# Substitutions in a minibinder against a DUF559 domain-containing protein

The target was a DUF559 domain-containing protein from Adlercreutzia.

Target sequence: MAKALAFGELVALGFELCGCYPLSDELSSSLVRSPLTTPSRLSAFVARARNHDGVQLARRAVRHVMAKSASPMETELAALAFISSREGGLGLRRGRLNEPIDFSESIQRACGCRRAVCDILWPEERLILEYDGKRFHGTDDRVSRDARRKDALLLAGYDLVTMTGSQLGNVFQCAELLDQLSARMGKPKKKRGAGHLDRHMRLRKQLRSYHNSFLFRDGKGSDR

Starting binder sequence: MKKLVDVEDVITELESAVMYGQFGNLEELDKSFDIVEEELKDRLSPEGLERLRRAYEKLRKKME

Predicted complex (target, then binder):
């Protein structure tokens, strides 16, 4: 591409390079691409690069890149949540993406669920945030497994919070939900400066620009 | 203290949310828009607010 990438586009690119995106959008996460690199390798590469346009911007962007994102929408959520307030994000304490939780034998017996892989996990706070995508609608077996999984998480002492599509797509609802999670983790909302909304909207535009580029490039539908 | 926002950025966010299927029905779109309009009434010019409302009505018609 002849165009230079903006900060948010570079962050999203890094997430994709380090992520496990699906190989086909007709399948669940059971068929996923292996990561092309790691955040550490990407950071080292950018740190050693010389005489390249945009290397300083890339160095700033790579600090926010996380491994194991499973989709562009998960990347958007994670980037909005974890990028610093100065860069237009909401500055939440960083969680872990798609980290497995293994259940005790008693919970496995009660719920029929051996483990869960959650979009964003804060292990110390026993707090989970998930994006409610459309991928799992419609089958009785999948609905039943999701209910058993949620029960297992509850019985294991986790708080599960869901961000819906409409919440993510509304700048103010998204920020309010994420601020409530931050408060739940013991970090009360701090007043943001007058320019933060502008920076946040710019970040959202850049992340969605990358997401659209991904959808167009791969020929996938827009429902993801 | 309040800085005016670029209404075109706001419209782009709303259009993207509709395009991604993030509103399951018109009621969700309408509730979402009500929140956005209330939060931005002091951050958009009158012309910007009118532009936003026209964009919302156009998107609403697409979803009908």

All structures and binding outcomes described here were computed predictions, and none was measured experimentally.

## Trial 1: E39R

E39, in the binder's second helix, lay against target F172. With arginine there, the binder was predicted to bind much more weakly than the starting design, which remained the current lead. The variant could not be placed reliably on the target, so there were no contacts to explain the cost of reversing the charge.

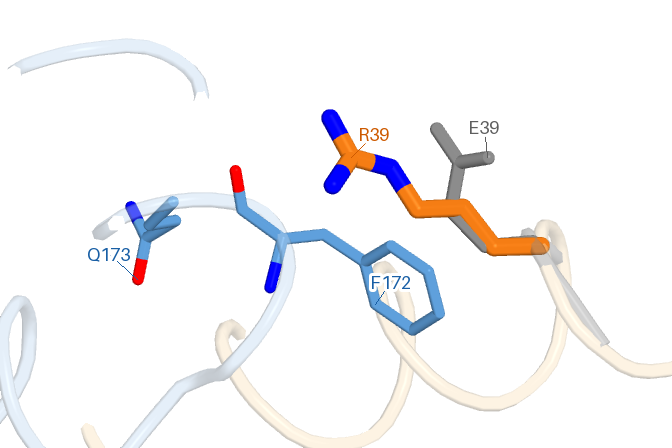
E39R is overlaid on the earlier design's pose near target F172 and Q173, with the old side chain gray, the new one orange and target residues blue. Here and below, any dashes link polar atoms that lie close in one sampled model; some don't hold up in repeat predictions, and the text doesn't count them.

## Trial 2: Y20F

In the binder's first helix, Y20 touched target M73, R208 and H211 and hydrogen-bonded to N212 and the backbone of R208. Removing its hydroxyl gave a design predicted to bind more tightly, and Y20F became the current lead. The phenylalanine gave up those hydrogen bonds but kept the ring's other contacts and settled against target N212 and L215. This partly hydrophobic site probably suited a ring with no polar group to bury.

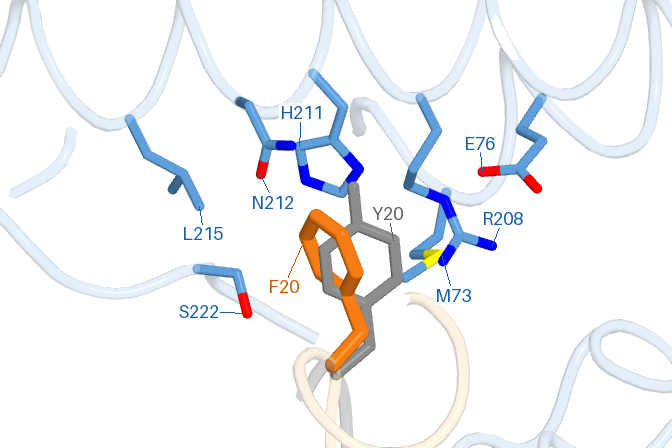
Y20F is shown among target M73, R208, H211, N212 and L215.

## Trial 3: A17S

A turn earlier in that helix, binder A17 rested against target G169. The serine variant was predicted to bind more tightly than the current lead, so A17S was carried forward with Y20F. The new hydroxyl hydrogen-bonded to target R208, and binder E13 regained a salt bridge to that arginine that had lapsed with Y20F. Serine may have helped to position R208 while adding little bulk.

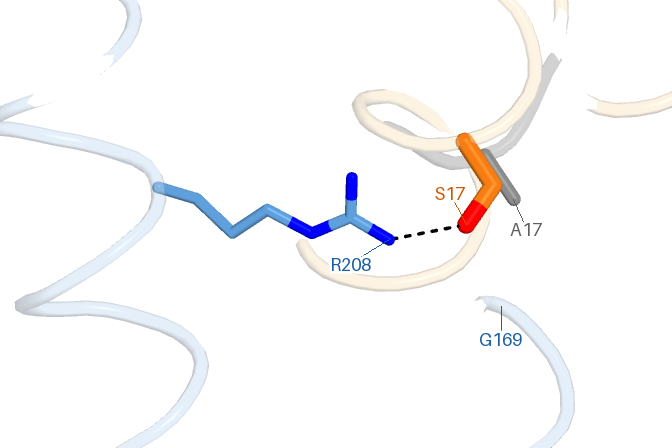
A17S is shown with target G169 and R208.

## Trial 4: I35P

Proline replaced binder I35, a second-helix residue in contact with target Q173. Predicted binding was far weaker, and the substitution was dropped. No dependable binding arrangement emerged. Proline lacks the amide hydrogen needed within a helix, so distortion of the binder was a plausible cause.

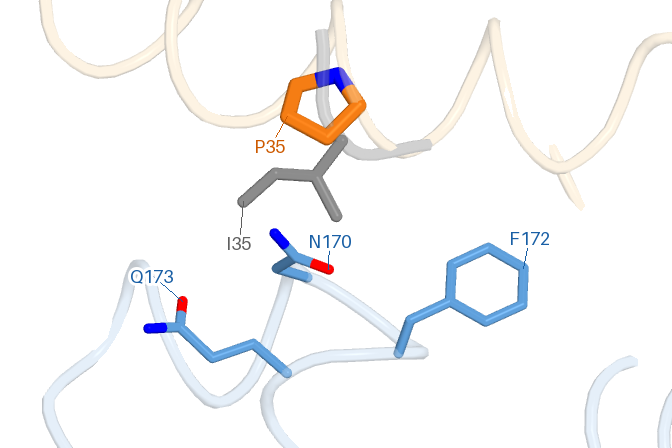
I35P is shown near target N170, F172 and Q173.

## Trial 5: Q22M

Q22, in the loop between the binder's helices, touched target M73 and G165. It hydrogen-bonded to target R208 and the G165 backbone, and made a main-chain hydrogen bond with S166. With methionine there, the design was predicted to bind about as tightly as the current lead, which was retained. M22 kept the main-chain bond and lay against target M73, G165, L168, G169 and R208. The broader packing may have offset the lost side-chain hydrogen bonds.

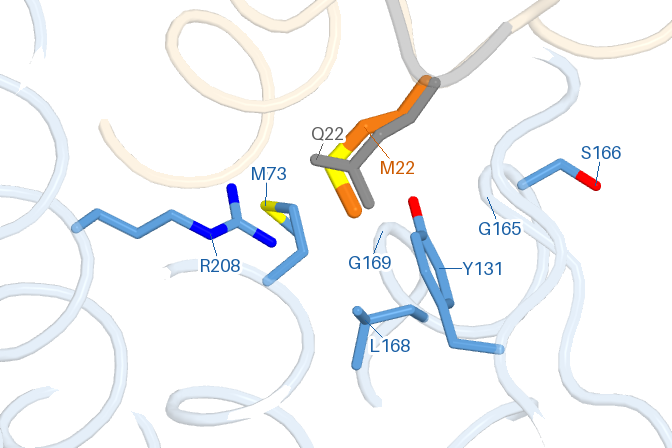
Q22M is shown with target M73, G165, S166, L168, G169 and R208.

## Trial 6: S16E

Binder S16, in the first helix, sat against target R208. The glutamate variant was predicted to bind more weakly and was set aside. E16 still touched the arginine and made a backbone hydrogen bond with it, but formed no salt bridge, and binder F20 lost contact with target M73. The larger side chain may have brought a charge to the interface without pairing it.

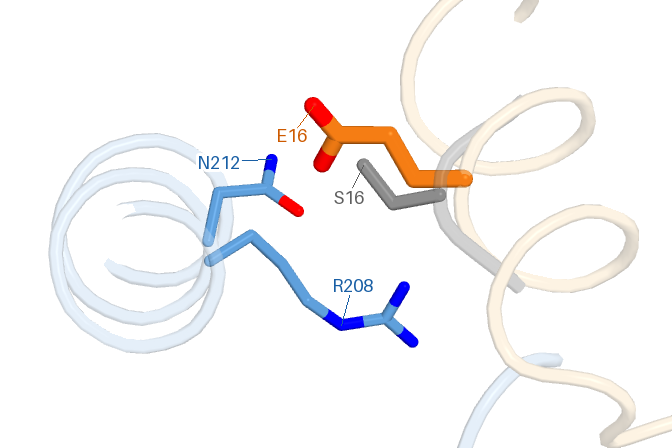
S16E is shown beside target R208 and N212.

## Trial 7: Q22E

Glutamate replaced binder Q22, putting a charge of nearly the same shape next to target M73, G165, S166 and R208. This design was predicted to bind much more weakly than the current lead and was not kept. E22 formed a salt bridge with target R208 and held on to G165 and S166, but neither it nor binder F20 touched target M73. Since methionine had been tolerated, the likely problem was the cost of stripping water from a carboxylate, which the salt bridge apparently did not repay.

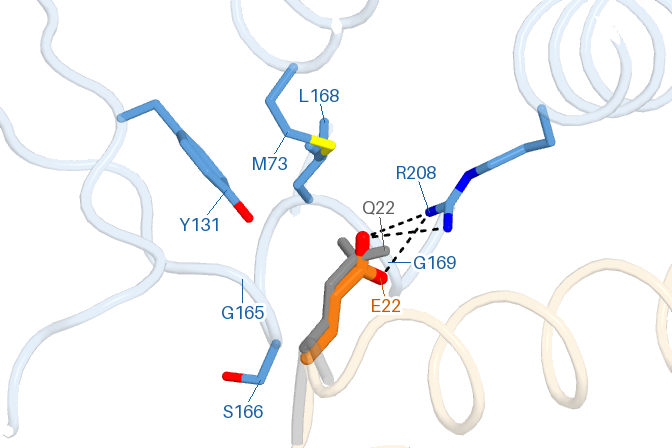
Q22E is shown with target M73, G165, S166 and R208.

## Trial 8: Q22L

Leucine at the same loop position removed the amide that hydrogen-bonded to target G165 and R208. Predicted binding was essentially unchanged, and the current lead kept its glutamine. L22 contacted target G165 and G169 and preserved the main-chain bond to S166, while binder S16 picked up a hydrogen bond to target R208. As with methionine, an uncharged side chain seemed sufficient here.

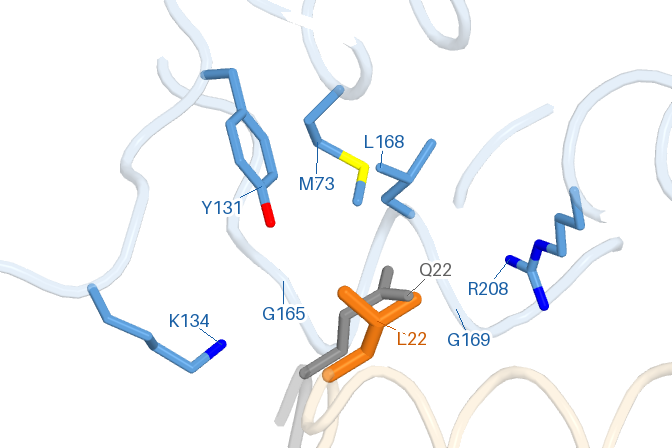
Q22L is shown near target M73, G165, L168, G169 and R208.

## Trial 9: E13F

From the first helix, binder E13 lay against target M201 and R204 and formed salt bridges with R204 and R208. Exchanging it for phenylalanine produced a design predicted to bind far more weakly, so E13 stayed. The ring reached target G169, V171, M201, R204 and R208, but the salt bridges were gone, as was the hydrogen bond from binder S17 to target R208. Wider packing was apparently a poor replacement for a negative charge between the arginines.

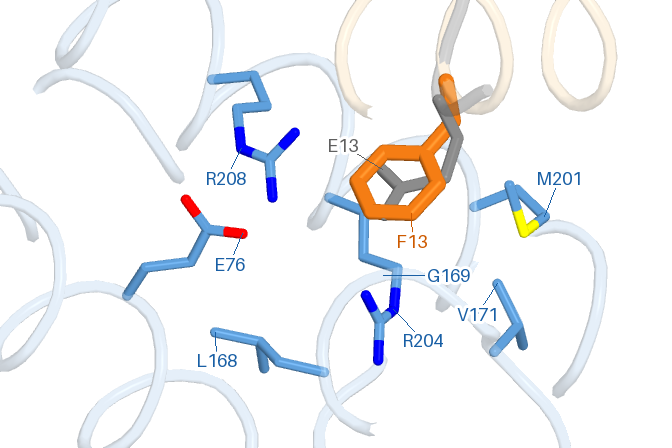
E13F is shown among target G169, V171, M201, R204 and R208.

## Trial 10: E39Y

Tyrosine took the place of binder E39, the second-helix glutamate lying against target F172. The variant was predicted to bind much more weakly and was discarded. Y39 still touched F172, while binder R43 lost its contact with target L197. That loss had also accompanied Y20F, so the contacts explained little. Taken with E39R, the result suggested that the negative charge mattered.

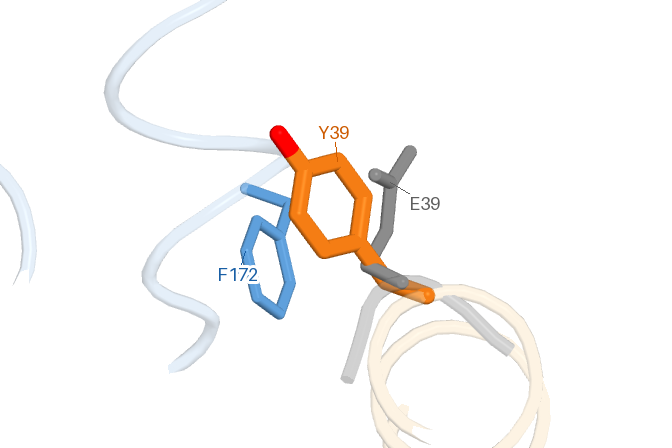
E39Y is shown next to target F172.

## Trial 11: D9Y

Binder D9, in the first helix, formed a salt bridge with target K205 but also sat close to the like charge of target D198. With tyrosine substituted, the binder was predicted to bind more weakly, and the current lead stood. Y9 lay along target M201, R202 and K205. Elsewhere, binder E13 lost contact with target M201, binder S17 its bond to target R208, and binder F20 its contact with target M73. These losses and the missing salt bridge probably outweighed any relief from repulsion.

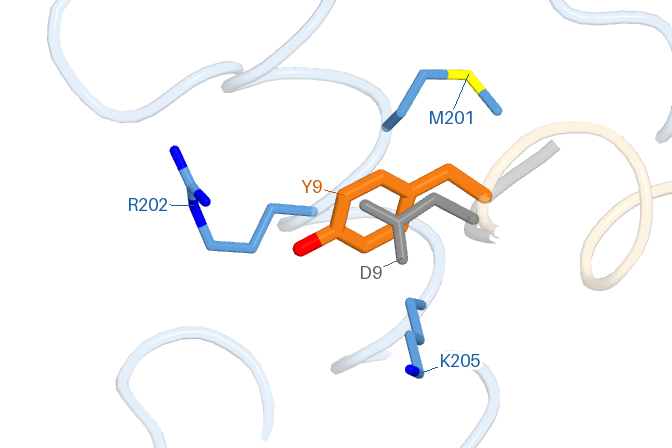
D9Y is shown with target M201, R202 and K205.

## Trial 12: D9E

Glutamate lengthened binder D9 by a methylene while preserving the charge that paired with target K205. Binding was predicted to be far weaker, and aspartate was retained. E9 kept the salt bridge and was no longer close to target D198. Binder E28 gained a salt bridge with target R135, and binder R43 left target L197. These contacts did not account for so large a penalty, but charge alone was evidently not enough.

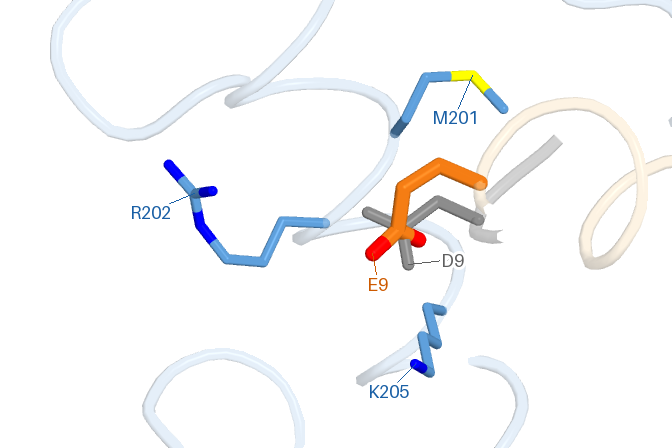
D9E is shown beside target M201, R202 and K205.

## Trial 13: L40V

Binder L40 was another second-helix residue touching target F172. Shortened to valine, it gave a variant predicted to bind more weakly, which was not carried forward. V40 still reached F172, and binder E13 and S17 even gained contacts with target V171 and G169, respectively. The cause was not apparent from the contacts, though valine may have fitted less snugly or made the helix less stable.

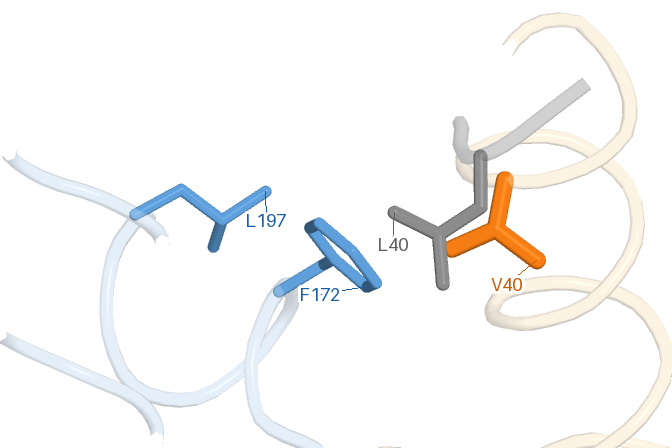
L40V is shown with target F172 and L197.

## Trial 14: V36Y

A turn earlier, binder V36 also leaned on target F172. The tyrosine variant was predicted to bind more tightly, and V36Y joined Y20F and A17S in the current lead. Y36 spread across target N170, V171 and F172 and hydrogen-bonded to the V171 backbone. Binder E13 gained packing against target V171 and R208, and binder S17 a hydrogen bond to the target G169 backbone, although their neighbourhood lost the contact between binder E13 and target M201. The larger side chain probably filled space that valine left open while finding a partner for its hydroxyl.

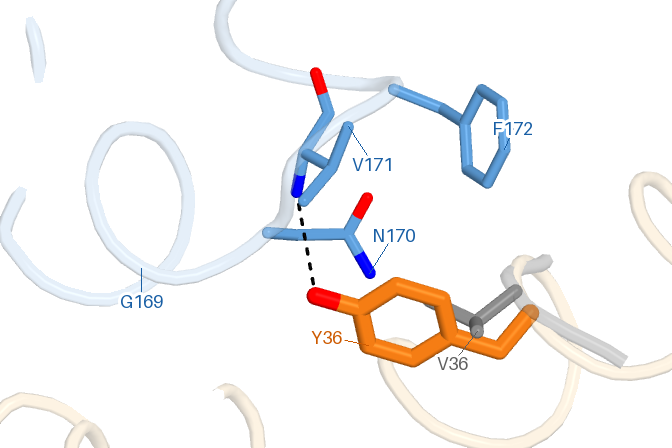
V36Y is shown against target G169, N170, V171 and F172.

## Trial 15: F23I

Isoleucine replaced binder F23, a loop residue resting on target S166. The design was predicted to bind about as well as the current lead, which stayed unchanged. I23 only grazed target R135, and binder E13 lost its packing against target R208. The ring's contact with S166 therefore seemed to contribute little.

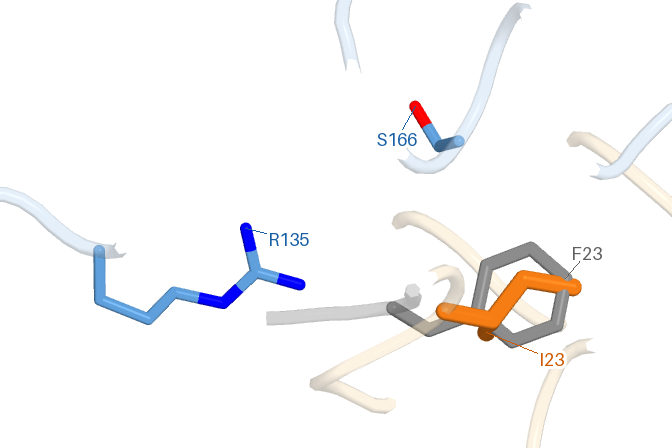
F23I is shown near target R135 and S166.

## Trial 16: Y36T

Binder Y36, which covered target N170, V171 and F172 and bonded to the V171 backbone, was changed to threonine. The result was predicted to bind much more weakly, so tyrosine stayed. T36 touched target F172 and hydrogen-bonded to N170, but the binder shifted on the target. Its F20 came away from target M73 and L215, and its E13 lost packing against target R208. This suggested that the tyrosine helped to seat both helices.

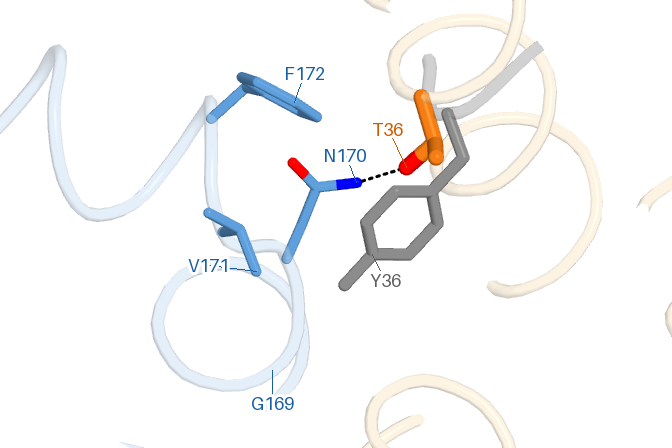
Y36T is shown with target G169, N170, V171 and F172.

## The overall best design

The best design was A17S/Y20F/V36Y. It was predicted to bind far more tightly than the starting design, and its interface was modelled with confidence.

Final binder sequence: MKKLVDVEDVITELESSVMFGQFGNLEELDKSFDIYEEELKDRLSPEGLERLRRAYEKLRKKME

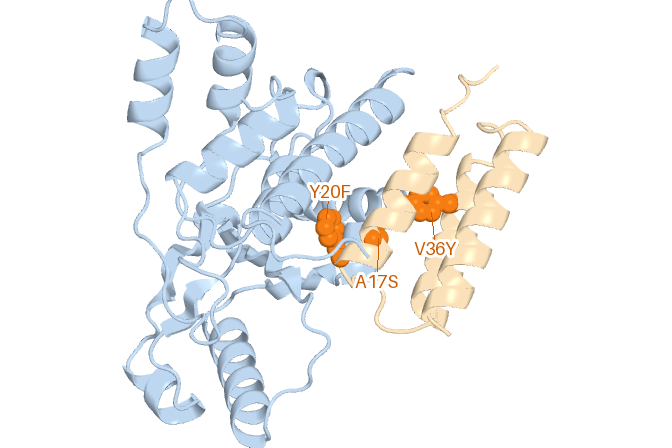
The whole final complex is shown with the target pale blue, the binder pale orange and the A17S/Y20F/V36Y side chains as orange spheres.

## What this target wants from a binder

On the binder's first helix, the predictions favored precisely placed partners for the target's basic residues: aspartate at position 9 for K205, glutamate at 13 for R204 and R208, and a small hydroxyl side chain at 17 for R208. At binder position 20, they preferred phenylalanine to tyrosine against target M73, H211 and L215.

On the second helix, they favored binder I35, Y36, E39 and L40 gathered around target F172, with the tyrosine also bonding to the target V171 backbone. The binder's loop was more permissive, accepting glutamine, methionine or leucine at 22 and phenylalanine or isoleucine at 23.

The predictions argued against glutamate at binder positions 9, 16 and 22, even with a basic target residue nearby, and against aromatic replacements for the acids at 9, 13 and 39. They also disfavored arginine at 39, proline at 35, and short, branched side chains at 36 and 40.